Antibody variants against the UPF0213 protein HMPREF0201_04142

This site on the UPF0213 protein HMPREF0201_04142 posed a mixed chemical problem. A strand offered hydrophobic side chains and bare backbone groups, while the flanking helices and loops added charged and polar residues. An antibody Fv had to cover the greasy parts while compensating the polar groups it stripped of water.

The target sequence was: MTSWYLYLIRCTDNRLYTGITTDVSRRFAEHQAGKGAKALRGKGELTLVFHQPIGDRSQALRAEYRIKQLSKTQKERLVDGKVTLEDMLASLQGKTD

The starting Fv was: VH: QVQLQESGPGLVKPSETLSLTCTVSGFSVSSYRFHWVRQAPGKGLEWLGVIYSEDRTNYNTPFTSRLTISVDTSKNQFSLKLSSVTAADTAVYYCARESYLALDHWGQGTLVTVSS VL: EIVLTQSPDFQSVTPKEKVTITCRASQSVYNVLHWYQQKPDQSPKLLIKHMNTLESGIPSRFSGSGSGTDFTLTINSLEAEDAATYYCQQSIQLPTTFGQGTKLEIK

Predicted structure:
Amino acid sequence: MTSWYLYLIRCTDNRLYTGITTDVSRRFAEHQAGKGAKALRGKGELTLVFHQPIGDRSQALRAEYRIKQLSKTQKERLVDGKVTLEDMLASLQGKTD
Amino acid sequence: QVQLQESGPGLVKPSETLSLTCTVSGFSVSSYRFHWVRQAPGKGLEWLGVIYSEDRTNYNTPFTSRLTISVDTSKNQFSLKLSSVTAADTAVYYCARESYLALDHWGQGTLVTVSS
Amino acid sequence: EIVLTQSPDFQSVTPKEKVTITCRASQSVYNVLHWYQQKPDQSPKLLIKHMNTLESGIPSRFSGSGSGTDFTLTINSLEAEDAATYYCQQSIQLPTTFGQGTKLEIK
């Protein structure tokens, strides 16, 4: 069983990018080399500021979808550790159900 | 004011279970990711594991069969249990919180000695 | 597992001098490399995160640099209170790992 991770990348323009992967180091290397997400290409030095195991592929896809909808301020609270990923996802689940 | 404080018995007999608690004040234990790190006398820092939620932890490979990290939100605490201890488990044990993938706050540490 | 190797293990240093400590990773950790200071009988304290970002309240004489696999912690004008053991840490992946430490002593 392969565990999936949710991660956040800080760009030089101060934006936060959300992604999922089974191998954070490999995926980050792809992004930094310009072989990953189009949104991260040409952004200069990328900084990994958050990663956490999230579960299987289905759980990761659902988490990615919900976390991508957060405002930058909400993502900052996650990275800064003012809220846990679990609490953030539980709050969003209640609103969508 | 963010504070973390380790507590538990300072002496544990071989083959028994080492049990420690980290009490968190100034914020909710459910707000941060928390780590346990230990340091054998005269040695460096050794990462033990992290807890993300009641059901989500990650343990350093040598400890996966012996280590349990848990959280009690009603007491604002998280805990470490290490089973089947030997003298090699004698160390200062630290709890720490994670922010920006770094450990920005540490408890004062508590020495646990494993001895007959 | 990513191994971090620090250099030197021990250094006897004089106040006011520039001190350089290195950390080498067994594979690239990009900029996800942090530095901690541990004074005798104290817990570690975060000095620098993500290679070169100084933590709030840390004196500006501390700085970090490097990239990929080779990292440097610099103390530009050493003070007596800087006598401590210094550790690097990578958190690009789990398990997160620490270097073996570099002990600085005065004189």

All structures and binding outcomes here were predicted in silico, not measured. Numbering runs sequentially along each chain, and residues without a heavy-chain or light-chain label belong to the target.

At the outset, heavy-chain L101 lay across the strand from L48 to H51. The light chain reached the helix bearing F28 and A29, and CDR-H2 covered Q52 to I54 along with E86.

The first step changed S to R at heavy-chain position 99, in CDR-H3, and the Fv was predicted to bind far more strongly. Serine had only hydrogen-bonded to the backbone of D80. Arginine kept that bond, packed against D80 and formed a salt bridge with it, which probably outweighed two backbone hydrogen bonds lost elsewhere. This variant became the incumbent, the design on which further mutations were tried.

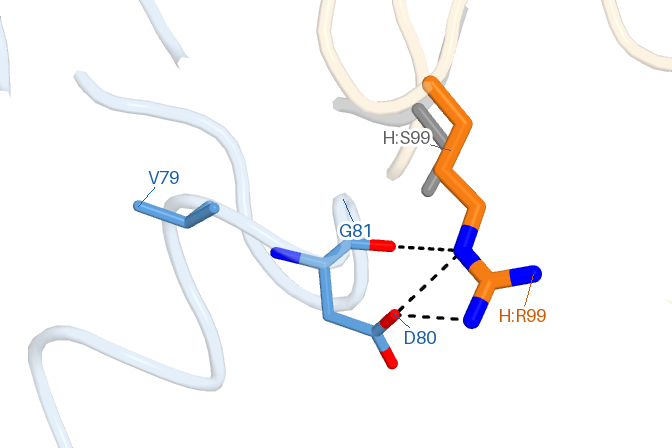
Heavy-chain S to R at position 99 is shown beside V79, D80 and G81, with the old side chain gray, the new one orange and target residues blue. Each close-up shows one of several predicted models, with close polar atoms joined by dashes; the description keeps to bonds found in a majority of the models.

Against the incumbent, R to H at heavy-chain position 33, in CDR-H1, was modelled to bind far worse. Arginine had rested on F50 and hydrogen-bonded to the H51 backbone. Histidine still touched F50 but bonded to Q52 instead, and light-chain V32 lost contact with L48. The shorter side chain apparently could not reach the strand's backbone.

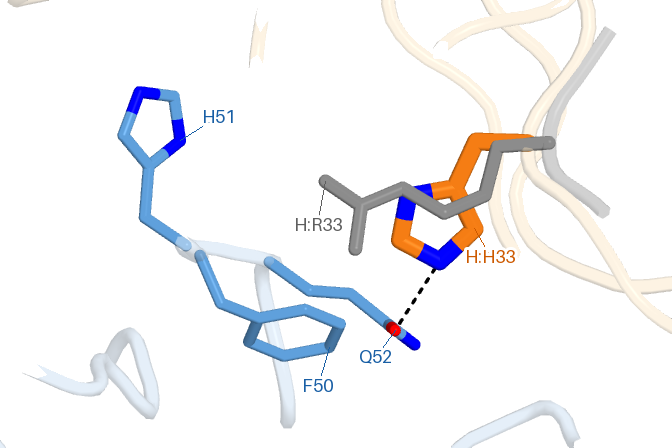
Heavy-chain R to H at position 33 is shown with F50, H51 and Q52.

For H to L at light-chain position 50, in CDR-L2, the prediction was much weaker binding. Histidine had sat against T47, whereas leucine only grazed L48 and V49. Light-chain N31 also traded its hydrogen bonds to E45 and the L46 backbone for packing on T47, suggesting that a greasy residue unsettled this polar corner.

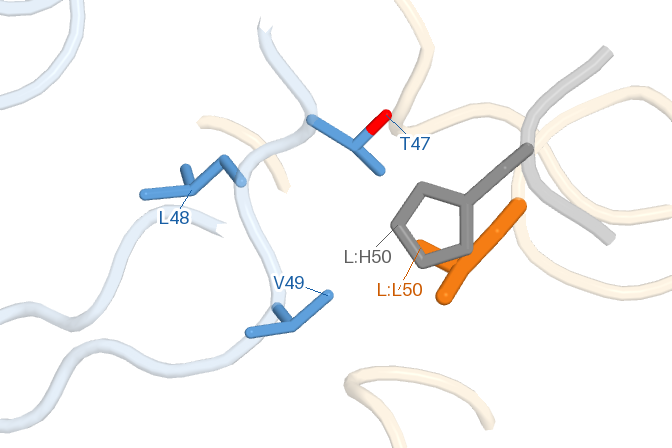
Light-chain H to L at position 50 is shown with T47, L48 and V49.

Bearing Y to D at heavy-chain position 32, in CDR-H1, the Fv was expected to bind less strongly. Tyrosine had merely brushed T84. Aspartate settled against G81, but the salt bridge from heavy-chain R99 to D80 disappeared, perhaps because a second carboxylate nearby disturbed the pairing.

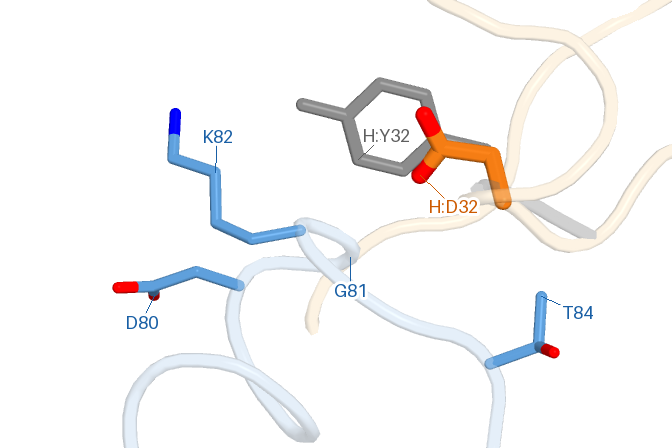
Heavy-chain Y to D at position 32 is shown with D80, G81, K82 and T84.

Compared with the incumbent, R to Y at heavy-chain position 99 was predicted to bind far worse. Tyrosine still touched and hydrogen-bonded to D80, but could not form a salt bridge, and heavy-chain Y100 lost its own hold on that residue. A neutral donor seemed a poor substitute for arginine.

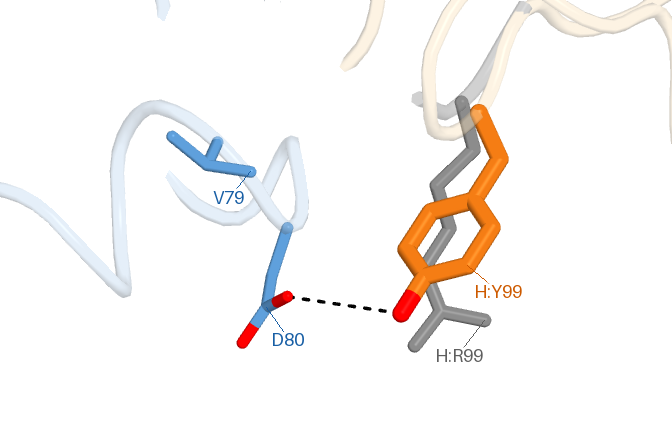
Heavy-chain R to Y at position 99 is shown with V79 and D80.

The next step paired R to K at heavy-chain position 99 with L to M at heavy-chain position 101, and computed binding fell. Methionine covered the same strand residues as leucine, though light-chain V32 came off L48. Lysine touched D80 without the salt bridge or backbone hydrogen bond. Charge alone may not replace arginine's broad guanidinium group, but the two mutations were not separated.

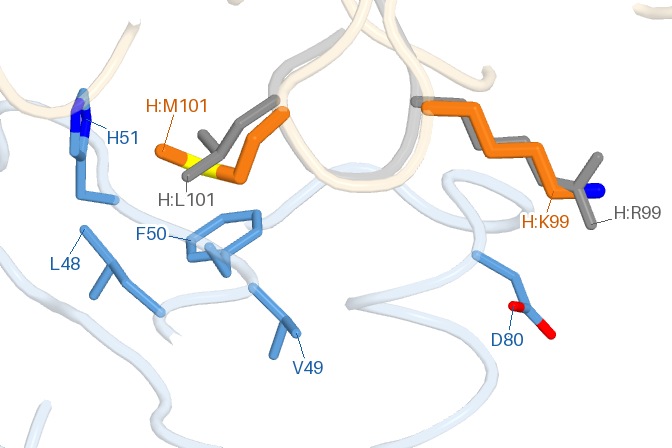
Heavy-chain R to K at position 99 and L to M at position 101 are shown with L48 to H51 and D80.

With Y to S at heavy-chain position 32 and R to I at heavy-chain position 33, the Fv was modelled to bind far less strongly. Serine gained a hydrogen bond to the G81 backbone, while isoleucine scarcely reached F50 and Q52 and had no side-chain donor for H51. Given the histidine result, losing arginine was the likelier cause.

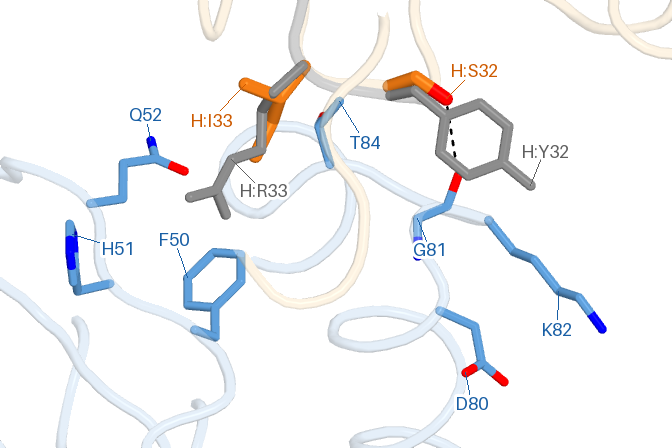
Heavy-chain Y to S at position 32 and R to I at position 33 are shown with F50, H51, Q52 and G81.

Relative to the incumbent, Y to R at heavy-chain position 32 plus S to N at heavy-chain position 53, in CDR-H2, was predicted to bind worse. Arginine lay against G81 and K82 and bonded to the G81 backbone. Asparagine kept serine's contact with E86 and added a hydrogen bond. These richer contacts did not explain the decline.

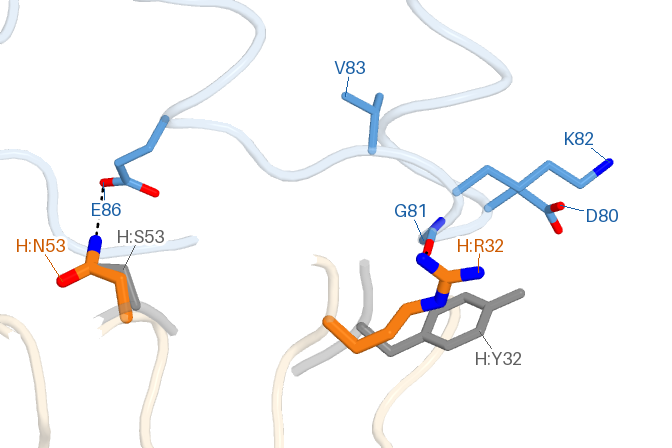
Heavy-chain Y to R at position 32 and S to N at position 53 are shown with G81, K82 and E86.

For R to K at heavy-chain position 33 with R to E at heavy-chain position 56, in CDR-H2, computed binding dropped steeply. Lysine preserved the contacts with F50 and H51. Heavy-chain R56, however, had packed against I54, bonded to its backbone and formed a salt bridge with E86. Glutamate lost all of this and set a negative charge beside E86, making it the main suspect.

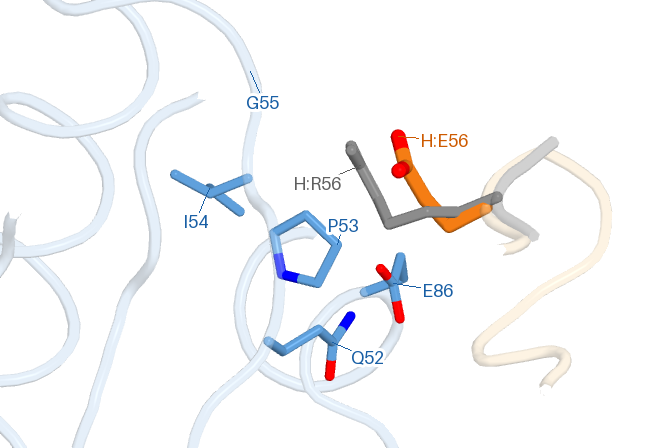
Heavy-chain R to E at position 56 is shown with P53, I54 and E86.

Carrying Y to A at heavy-chain position 100, in CDR-H3, and Y to E at light-chain position 30, in CDR-L1, the Fv was predicted to bind more strongly. Alanine kept the contact with V49 but gave up tyrosine's with V79 and D80, and heavy-chain R99 lost its bond to the D80 backbone. Glutamate lay on F28 and A29 as tyrosine had, while light-chain V32 newly reached F28. The contacts gave no clear reason for the gain, and neither mutation could be credited alone. Both passed into the new incumbent.

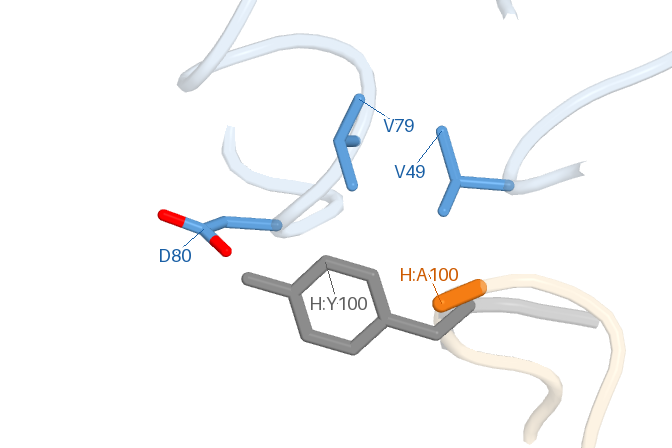
Heavy-chain Y to A at position 100 is shown with V49, V79 and D80.

Tried against this incumbent, R to Y at heavy-chain position 99 was expected to bind worse. Tyrosine touched V79 and D80 and hydrogen-bonded to the latter, but the salt bridge was again gone, supporting its importance in a second background.

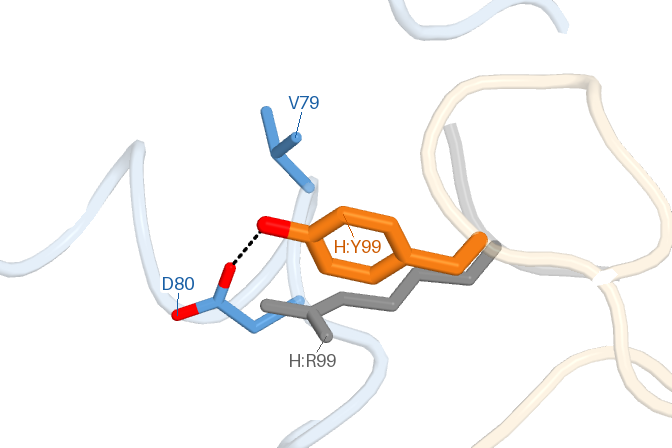
Heavy-chain R to Y at position 99 is shown beside V79 and D80.

For S to G at heavy-chain position 31, in CDR-H1, the prediction was stronger binding. Serine had leaned on K82, whereas glycine only skimmed the loop from G81 to T84. Heavy-chain Y32 shifted from G81 to T84 and heavy-chain S53 joined it there, although light-chain L94 left P53. Removing the side chain may have let the loops settle together more comfortably. The glycine was carried forward.

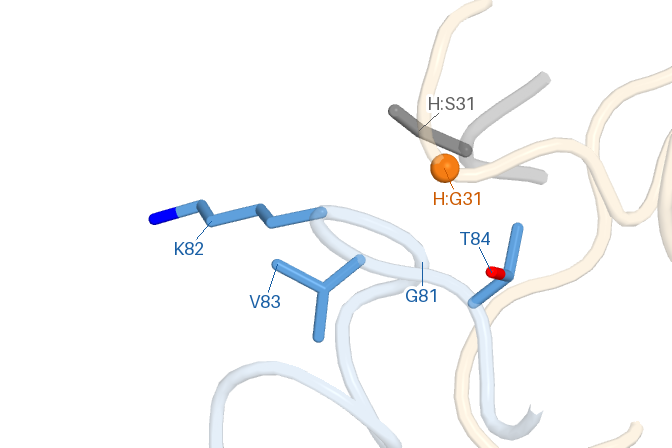
Heavy-chain S to G at position 31 is shown with G81, K82, V83 and T84.

With R to K at heavy-chain position 99 and V to L at light-chain position 32, in CDR-L1, the Fv was computed to bind far less strongly. Arginine had paired with D80, and valine had touched F28 and L48. The variant could not be placed reliably on the target, so a lost salt bridge or crowding by leucine remained conjecture.

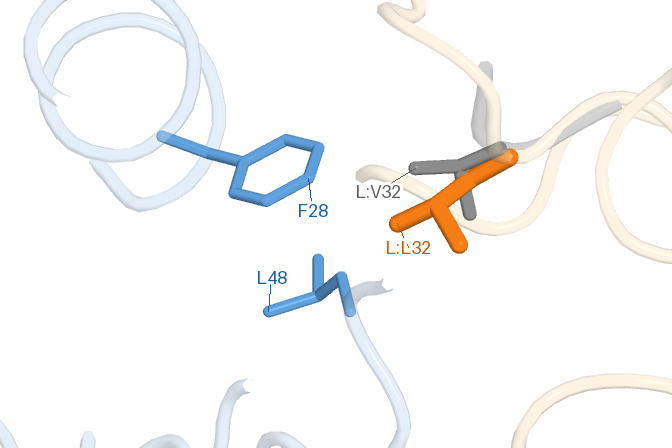
Light-chain V to L at position 32 is shown with F28 and L48, with the variant laid onto the earlier design's pose.

Versus the incumbent, S to I at heavy-chain position 53 was modelled to bind far worse. Isoleucine touched T84 and E86 just as serine had, but heavy-chain F27 lost K82 and heavy-chain Y32 moved from T84 back to G81. A bulky, branched hydrocarbon probably fitted poorly against these polar residues and displaced its neighbours.

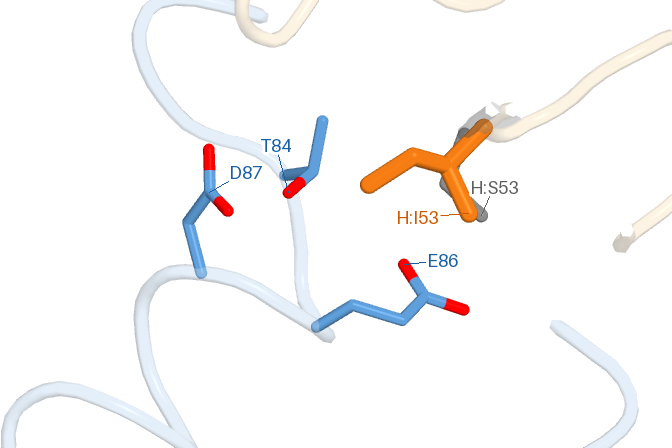
Heavy-chain S to I at position 53 is shown with T84, E86 and D87.

For Y to I at heavy-chain position 52, in CDR-H2, with R to T at heavy-chain position 99, predicted binding was much weaker. Isoleucine kept Q52 but lost the ring's contact with P53, and threonine touched D80 without a salt bridge. Neighbouring contacts with K82, T84 and E86 also lapsed. Either mutation could have contributed.

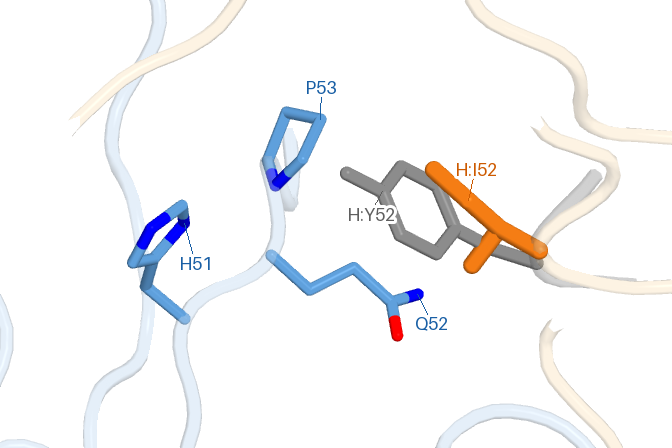
Heavy-chain Y to I at position 52 is shown with H51, Q52 and P53.

The best design of the series thus carried heavy-chain G31, R99 and A100 with light-chain E30. It was predicted to bind far better than the start, through a confidently modelled interface.

Its sequence was: VH: QVQLQESGPGLVKPSETLSLTCTVSGFSVSGYRFHWVRQAPGKGLEWLGVIYSEDRTNYNTPFTSRLTISVDTSKNQFSLKLSSVTAADTAVYYCARERALALDHWGQGTLVTVSS VL: EIVLTQSPDFQSVTPKEKVTITCRASQSVENVLHWYQQKPDQSPKLLIKHMNTLESGIPSRFSGSGSGTDFTLTINSLEAEDAATYYCQQSIQLPTTFGQGTKLEIK

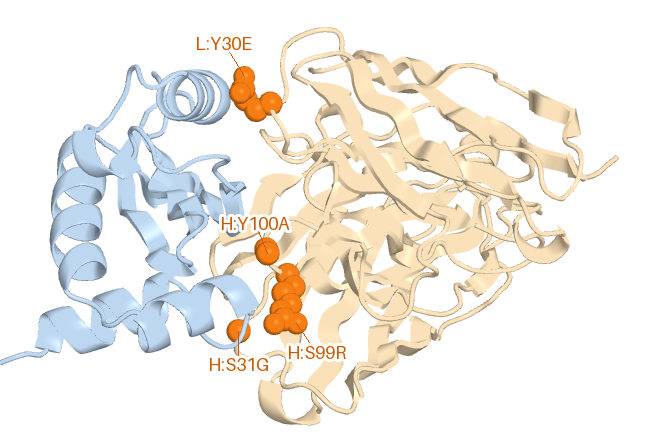
The whole final complex is shown with the target pale blue, the binder pale orange and the side chains that differ from the start as orange spheres.

Overall, the predictions favored arginines at three heavy-chain positions: 99 to pair with D80, 33 to lie on F50 and reach the H51 backbone, and, on the evidence of a double mutation, 56 to pair with E86. Hydrophobic cover came from heavy-chain L101 on the strand, heavy-chain Y52 on P53 and light-chain V32 on F28 and L48, though none was varied alone. Small residues were preferred at heavy-chain positions 31 and 53, facing the loop around T84, and histidine was preferred to leucine at light-chain position 50. Alanine at heavy-chain position 100 and glutamate at light-chain position 30 were favored as a pair. The predictions argued against replacing the arginines, placing acids near D80 or E86, putting greasy bulk against the polar margins, and assuming that more contacts mean a better design.